Engineer: The target is a YqcC-like domain-containing protein from Armatimonadota, with this sequence: MNKSEQLRQAFENIVNEMKTCGAWDAPAPAPEAYENMGAFGMKTMALEQWLKYVFVPAVQECVDGKRPWPPTSSVGAHAIREFDGANDRAELVSRLCEFDHLFRG

The starting minibinder is: SRMERLLERFRSAAAELEELIPLDDDDEFQSTLFMLGMNAYAIVARYRDAKENADEEDEEAFRRVEAAAEESLAEMISELRRNIRTLRRRLQ

Predicted structure:
Amino acid sequence: MNKSEQLRQAFENIVNEMKTCGAWDAPAPAPEAYENMGAFGMKTMALEQWLKYVFVPAVQECVDGKRPWPPTSSVGAHAIREFDGANDRAELVSRLCEFDHLFRG
Amino acid sequence: SRMERLLERFRSAAAELEELIPLDDDDEFQSTLFMLGMNAYAIVARYRDAKENADEEDEEAFRRVEAAAEESLAEMISELRRNIRTLRRRLQ
């Protein structure tokens, strides 16, 4: 499987796990959430909201060939800290870390 | 436009930070760079959607989205530049 296909599959695995574990039920952020987001959207969004409404749409455009892939990914590293002790998120964290690993050269 | 200039400044600052991040970075700067890139993407997507609908919708609403996007980009550029300064000071 080439790198592009690996990235697509890893992305699909993230979305599928979000649906399985309930993270996909995150409500849309209020419009004010976009006004002062900071580095991780942590000032204005829960991580589940950020994943569904920021991360997923951005990666979908990369998969669709509409945007170049970023040179690195650290969403798994962030999720490890944010979901620490949340056992119902452990599989989601794993899928995010697998995605990050594909950016290691 | 101001949006185009801000986006150009964002990309330039992001590229500079990326170049300065040390190989042994423990996700201190790489995480920040990644997340700001994703946030900038979301802001641009929202701006573009609002702009496309302005001719058929409320132009005042578009201007509010535009102003918010510009303010957020400016703040993210400032955050990138703070990180660049921190790394440059470590090299002294």

Analyst: All structures and binding effects here are predicted, and none is measured.

Engineer: What does Ile21Leu/Ser72Thr do?

Analyst: Predicted affinity increases, making this the working design. Binder position 21, in a loop, has no lasting target contact either way. On helix 3, Ser72 hydrogen-bonds to the backbone of target Tyr34 and Glu35, whereas threonine only grazes them. These contacts don't explain the gain.

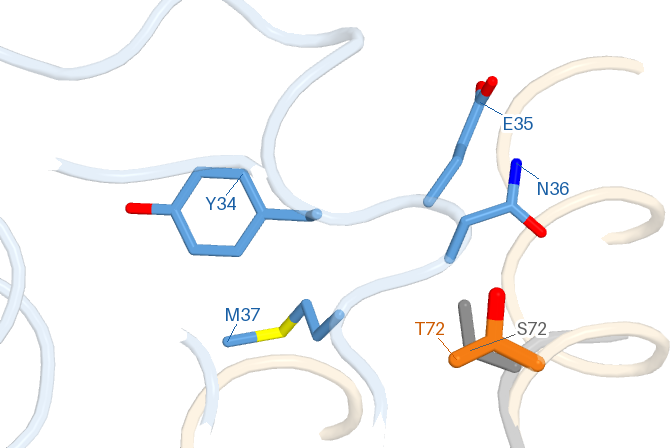
Ser72Thr near target Tyr34, Glu35 and Met37, with the old side chain gray, the new one orange and target residues blue. In every panel, a dashed line is a polar contact in that particular model; the text follows the consensus of the predictions, so the two can differ.

Engineer: And Met35Phe/Gly37Thr/Ala45Ser, on helix 2?

Analyst: This is predicted to strengthen binding, so all three carry forward. The binder's Met35 lies against target Trp50 and His78; phenylalanine also reaches Phe40, Met42 and Ser74, suggesting that a ring fills this largely hydrophobic patch better. Thr37 merely brushes target Pro70. Ser45 hydrogen-bonds to target Glu61, which binder Tyr41 releases. No edit can be credited alone.

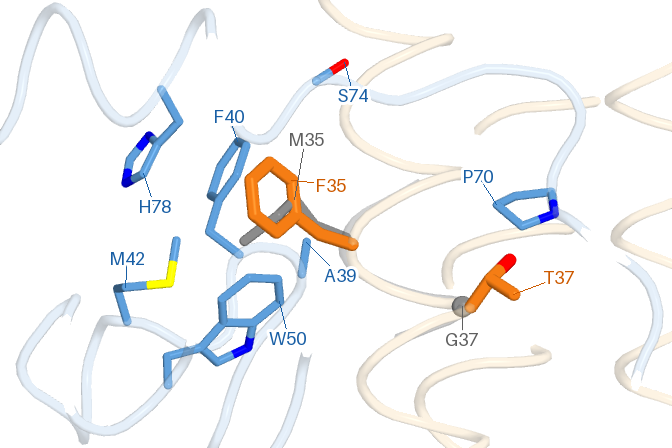
Met35Phe/Gly37Thr with target Phe40, Met42, Trp50, Pro70 and His78.

Engineer: How does Leu36Lys/Ala42Glu fare?

Analyst: It ranks lower and is dropped. Lysine gives up most of leucine's packing on target Ala39. Glu42 keeps alanine's contact with target Val54 and adds Pro57, but placing a charge against nonpolar groups is probably costly. Binder Phe34 also loses target Trp50 and Ser74.

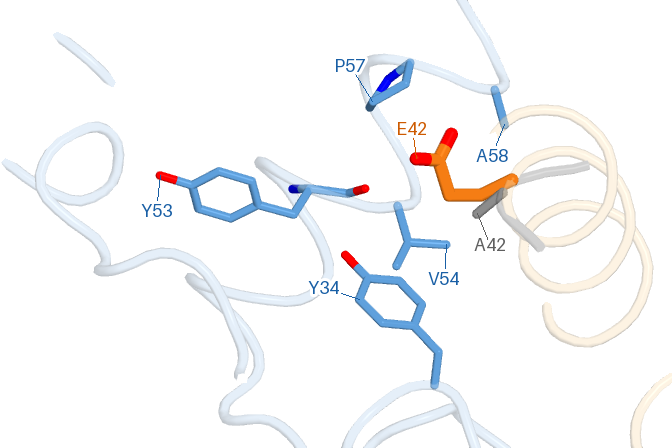
Ala42Glu beside target Val54 and Pro57.

Engineer: What about Leu33Glu/Phe35Met/Tyr41Trp?

Analyst: Predicted affinity decreases sharply. Back at methionine, binder position 35 keeps target Met42 and Trp50 but loses Phe40, Ser74 and His78. Trp41 adds target Pro70 but lacks tyrosine's hydrogen bond to the Pro68 backbone, and Glu33 sets a charge against target Pro71, where leucine sits. Losing the phenylalanine plausibly contributes, though the effects are entangled.

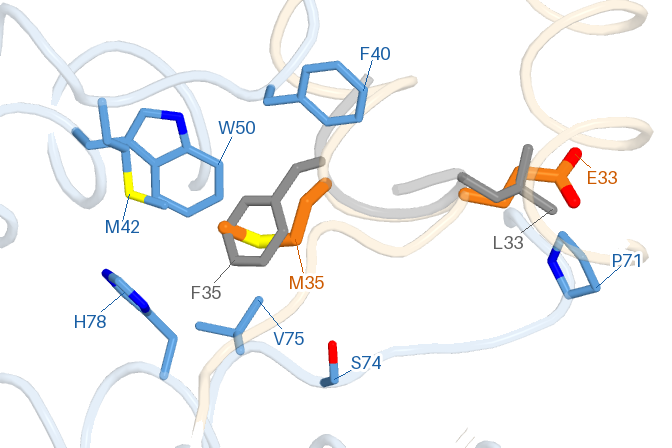
Phe35Met/Leu33Glu with target Met42, Trp50, Pro71 and His78.

Engineer: What happens with Arg11Tyr/Arg46Pro?

Analyst: It is predicted to impair binding severely. On helix 1, Tyr11 replaces a like-charge encounter with target Arg67 with a hydrogen bond, which looks helpful. But the binder's Arg46 rests on target Pro31 and Tyr34, and proline holds neither. That loss may outweigh the new bond.

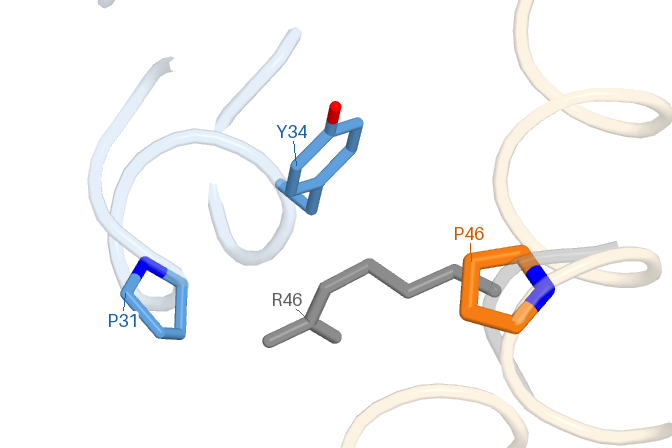
Arg46Pro near target Pro31 and Tyr34.

Engineer: And Leu33Tyr/Arg46Leu?

Analyst: This ranks far lower. Binder position 33 touches target Pro71 either way, while Leu46 keeps target Tyr34 but misses Pro31. Binder Phe35 and Tyr41 shed contacts too. Arginine's long, flat-ended, charged side chain may suit the tyrosine ring better than a plain hydrophobic one.

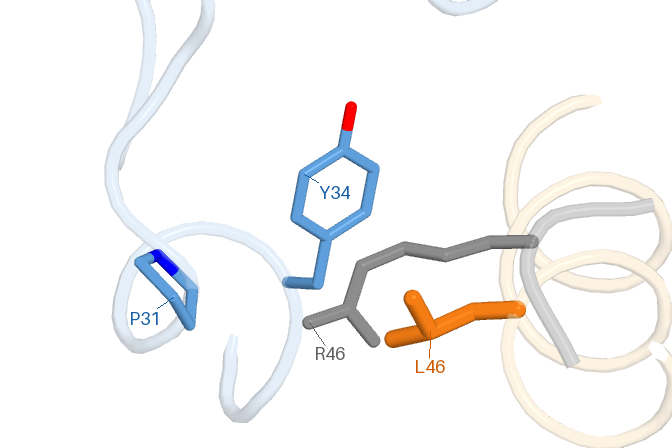
Arg46Leu with target Pro31 and Tyr34.

Engineer: What comes of Phe34His/Arg46Tyr/Glu79Ser?

Analyst: Predicted affinity falls steeply, and the binder shifts position. Its Phe34 nestles among target Trp50, Phe55, Pro70, Ser73, Ser74 and Val75, but the more polar histidine finds no stable contact. Tyr46 loses target Pro31 and Tyr34, and Ser79, on helix 3, loses Ala39. Phe34 looks like an anchor, although the shift blurs each edit's role.

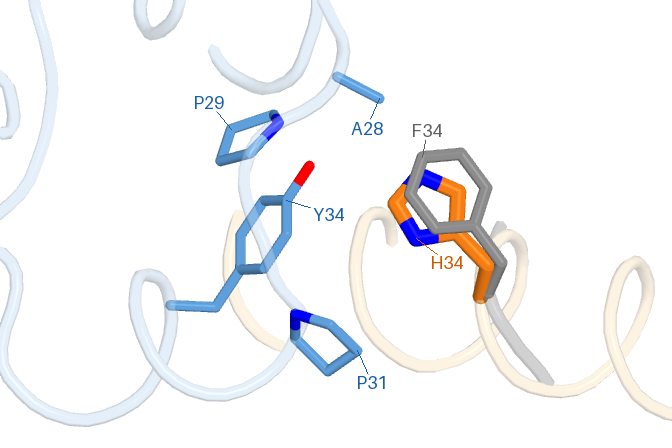
Phe34His, with the old binder laid onto the new pose and target Ala28, Pro29, Pro31 and Tyr34 drawn.

Engineer: How about Ser31Glu/Tyr41Ile?

Analyst: The pair is predicted to improve binding and joins the working design. Binder Ser31 hydrogen-bonds to target Ser74; the longer glutamate packs there, hydrogen-bonds to His78 and forms a salt bridge with Arg81. Ile41 retains target Ala58 and Arg67 while giving up Cys62 and the Pro68 backbone bond. The charge pairing is an appealing explanation, but it isn't isolated.

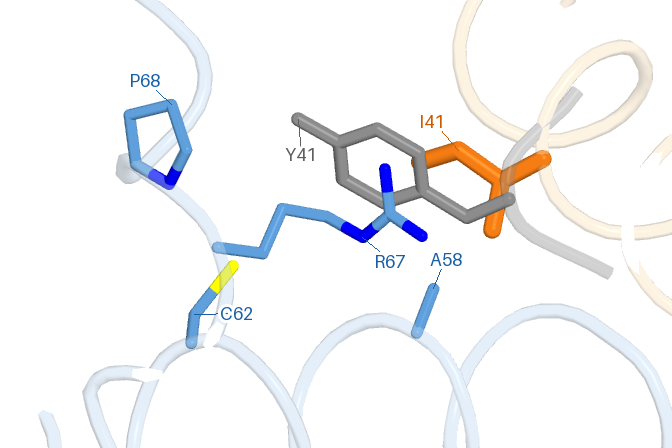
Tyr41Ile with target Ala58, Cys62, Arg67 and Pro68.

Engineer: What does Leu36His/Ala42Pro do?

Analyst: Predicted affinity is essentially unchanged, and the working design stays. His36 packs on target Ala39 as leucine does and adds a hydrogen bond to its backbone. Pro42 touches target Tyr34 and Val54, just like alanine. Proline usually strains a helix, yet a compact nonpolar residue seems acceptable here.

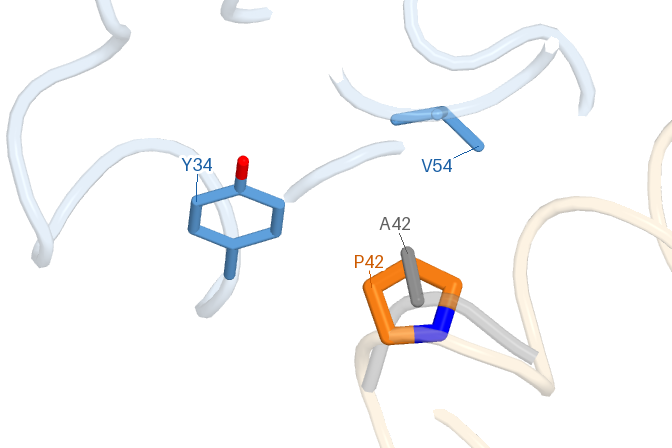
Ala42Pro beside target Tyr34 and Val54.

Engineer: And Leu23Ile/Thr32Ile/Phe35His?

Analyst: This is predicted to weaken binding. Binder loop position 23 stays clear of the target, and Ile32 gains packing on target Ala39. His35 keeps target Trp50 and His78 and trades Met42 for Phe40. It hydrogen-bonds to His78, but binder Glu31 loses its own bond there. A polar ring may suit this patch less well.

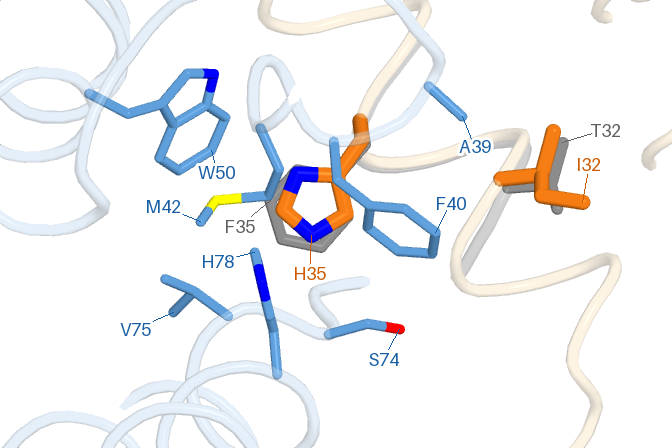
Phe35His/Thr32Ile with target Ala39, Phe40, Met42, Trp50 and His78.

Engineer: Where does Gln30Leu/Ile43Trp land?

Analyst: Far lower in the ranking. Leu30 packs on target Thr72, which glutamine only skims. Binder Ile43 sits against target Met37, whereas tryptophan meets Tyr34 instead, and the binder's own Thr72 loses the hydrogen bond it makes to the target Glu35 backbone in the working design. The bulky ring may disturb this edge of the interface.

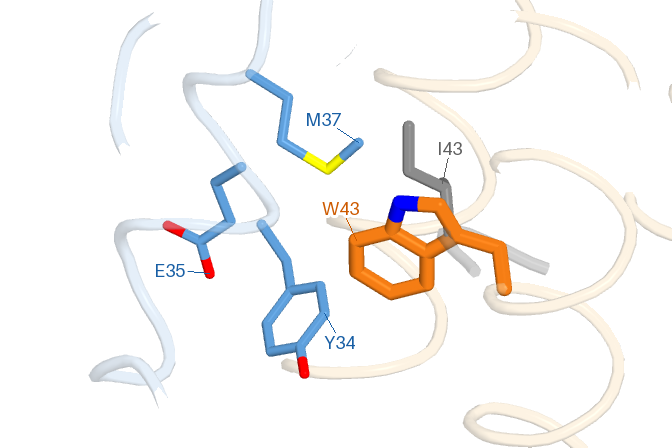
Ile43Trp near target Tyr34, Glu35 and Met37.

Engineer: What about Glu18Asp/Asp24Lys?

Analyst: It ranks about level, so it isn't adopted. On helix 1, Asp18 preserves glutamate's contact with target Pro71 and adds a salt bridge to Arg104. Binder loop position 24 stays out of contact. An extra salt bridge evidently needn't bring a net predicted gain.

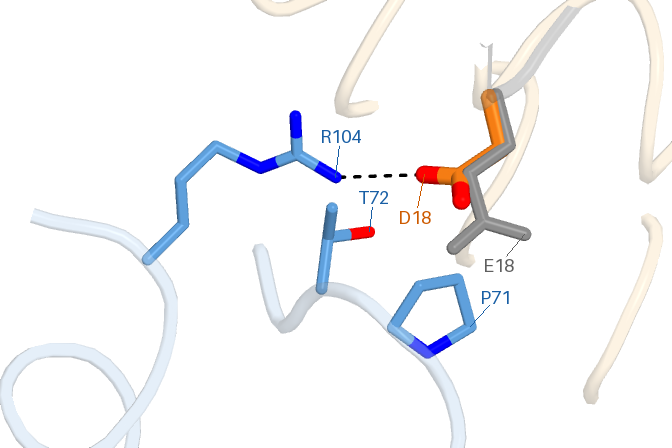
Glu18Asp with target Pro71 and Arg104.

Engineer: And Leu23Met/Met38Ile?

Analyst: Predicted affinity decreases. Binder position 23 again makes no lasting contact. Met38 spans target Trp50 and Pro70; isoleucine keeps Trp50 but exchanges Pro70 for Val54 and Ala58. A flexible, unbranched chain may fit better, though contacts gained elsewhere leave the cause unclear.

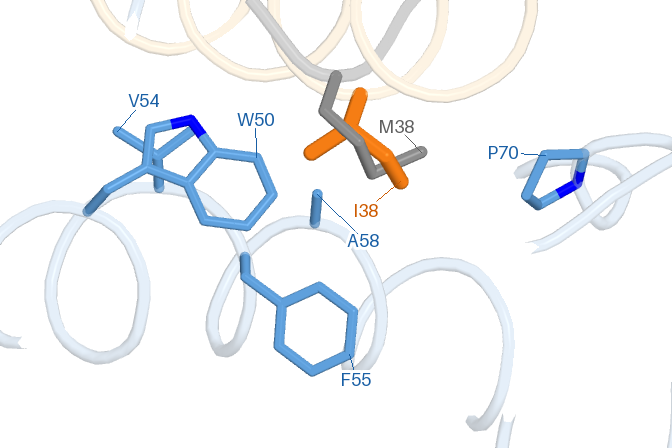
Met38Ile among target Trp50, Val54, Ala58 and Pro70.

Engineer: What does Arg46Met/Thr72His do?

Analyst: It is predicted to weaken binding substantially. Met46 still touches target Tyr34 but lacks arginine's charged tip. His72 packs on target Met37 in place of threonine's hydrogen bond to the Glu35 backbone. Either change could be responsible, and new backbone bonds from binder Asn39 to target Ala39 and Phe40 don't compensate.

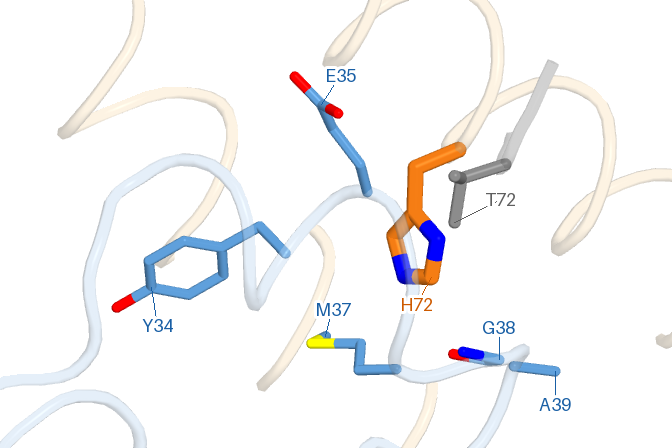
Thr72His near target Glu35 and Met37.

Engineer: How does Thr32Trp/Phe35Trp fare?

Analyst: Predicted affinity drops markedly. Binder Thr32 brushes target Phe40, and tryptophan there finds no lasting partner. Trp35 holds target Trp50 and His78 but swaps Met42 for Leu47, while binder Met38 moves from target Pro70 to Phe55. The larger ring may be too big to sit as phenylalanine does.

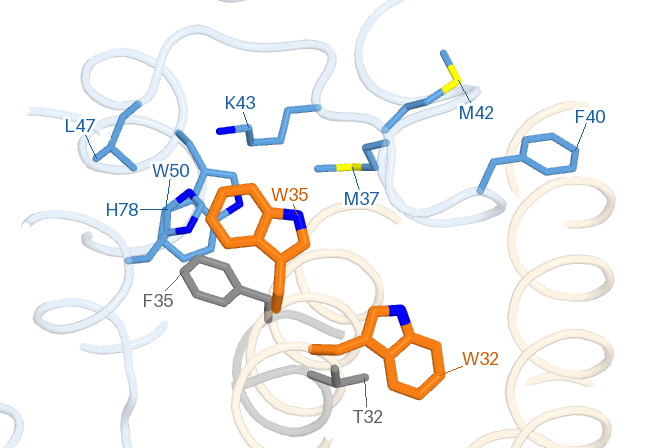
Phe35Trp/Thr32Trp with target Phe40, Met42, Leu47, Trp50 and His78.

Engineer: And Arg46Leu/Glu79Tyr?

Analyst: This is predicted to impair binding heavily. Leu46 remains on target Tyr34, and Tyr79 meets target Phe40 rather than Ala39. Helix 1 gains contacts around target Arg67, but binder Phe34 loses target Trp50 and Ile41 loses Arg67. Both designs with Leu46 rank far lower, which casts suspicion on that edit.

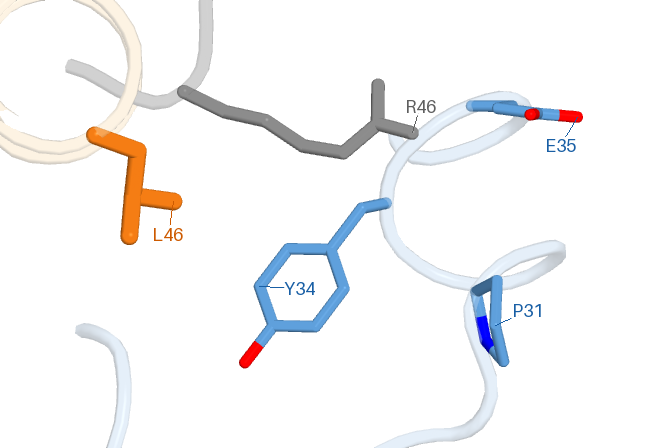
Arg46Leu near target Pro31, Tyr34 and Glu35.

Engineer: What about Arg46Gln/Glu79Ser?

Analyst: It ranks lower. Gln46 keeps the contact with target Tyr34, while the short Ser79 scarcely reaches target Ala39. The drop is milder than with the other replacements of binder Arg46, perhaps because glutamine is also long and polar, though the accompanying edits differ.

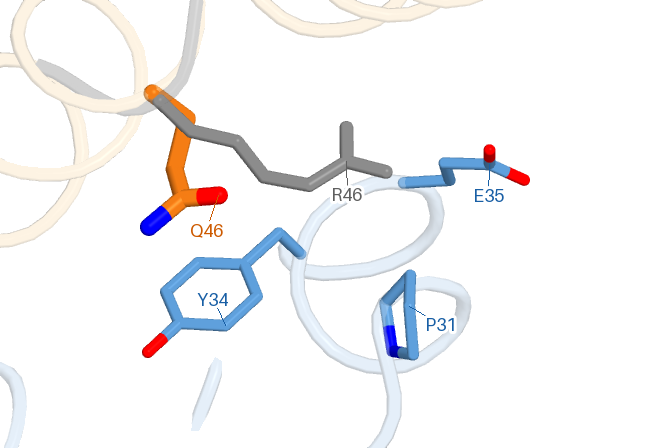
Arg46Gln beside target Pro31, Tyr34 and Glu35.

Engineer: Which design is best overall?

Analyst: The one carrying Ile21Leu/Ser31Glu/Met35Phe/Gly37Thr/Tyr41Ile/Ala45Ser/Ser72Thr. It ranks far higher than the start, and its interface is predicted with confidence.

Its sequence is: SRMERLLERFRSAAAELEELLPLDDDDEFQETLFFLTMNAIAIVSRYRDAKENADEEDEEAFRRVEAAAEETLAEMISELRRNIRTLRRRLQ

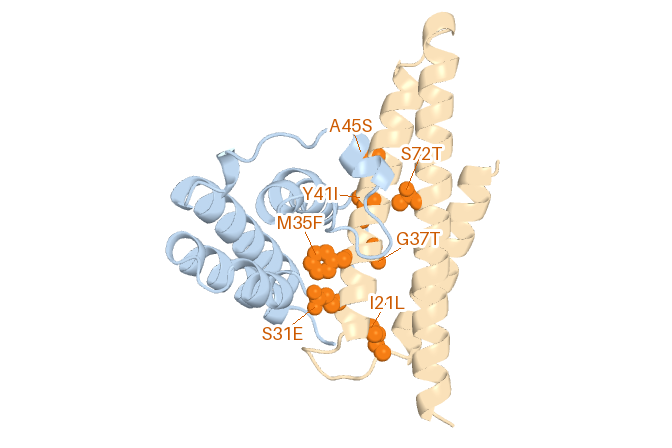
The whole final complex, with the target pale blue, the binder pale orange and side chains that differ from the start as orange spheres.

Engineer: So what does this target want from a binder?

Analyst: The predictions favor a hydrophobic face on helix 2, centered on target Trp50. Binder Phe34 packs against that residue, Phe55 and Val75; Phe35 covers Met42, Trp50 and His78; and flexible Met38 reaches Pro70. Around them, the favored binder residues are a compact nonpolar one at 42 against target Val54, isoleucine at 41 against Ala58 and Arg67, and isoleucine at 43 against Met37.

Polar binder residues complete the interface: Glu31 pairs with target His78 and Arg81, Asn39 hydrogen-bonds to Trp50, and Arg46 lies on Tyr34. From helix 3, a small hydroxyl residue at 72 meets the target Glu35 backbone, and Glu79 rests on Ala39.

Since the edits always come in groups, each preference is an inference. The predictions argue against replacing binder Arg46 or either central phenylalanine, putting charges at 36 and 42, or introducing bulky rings at 43 and 72.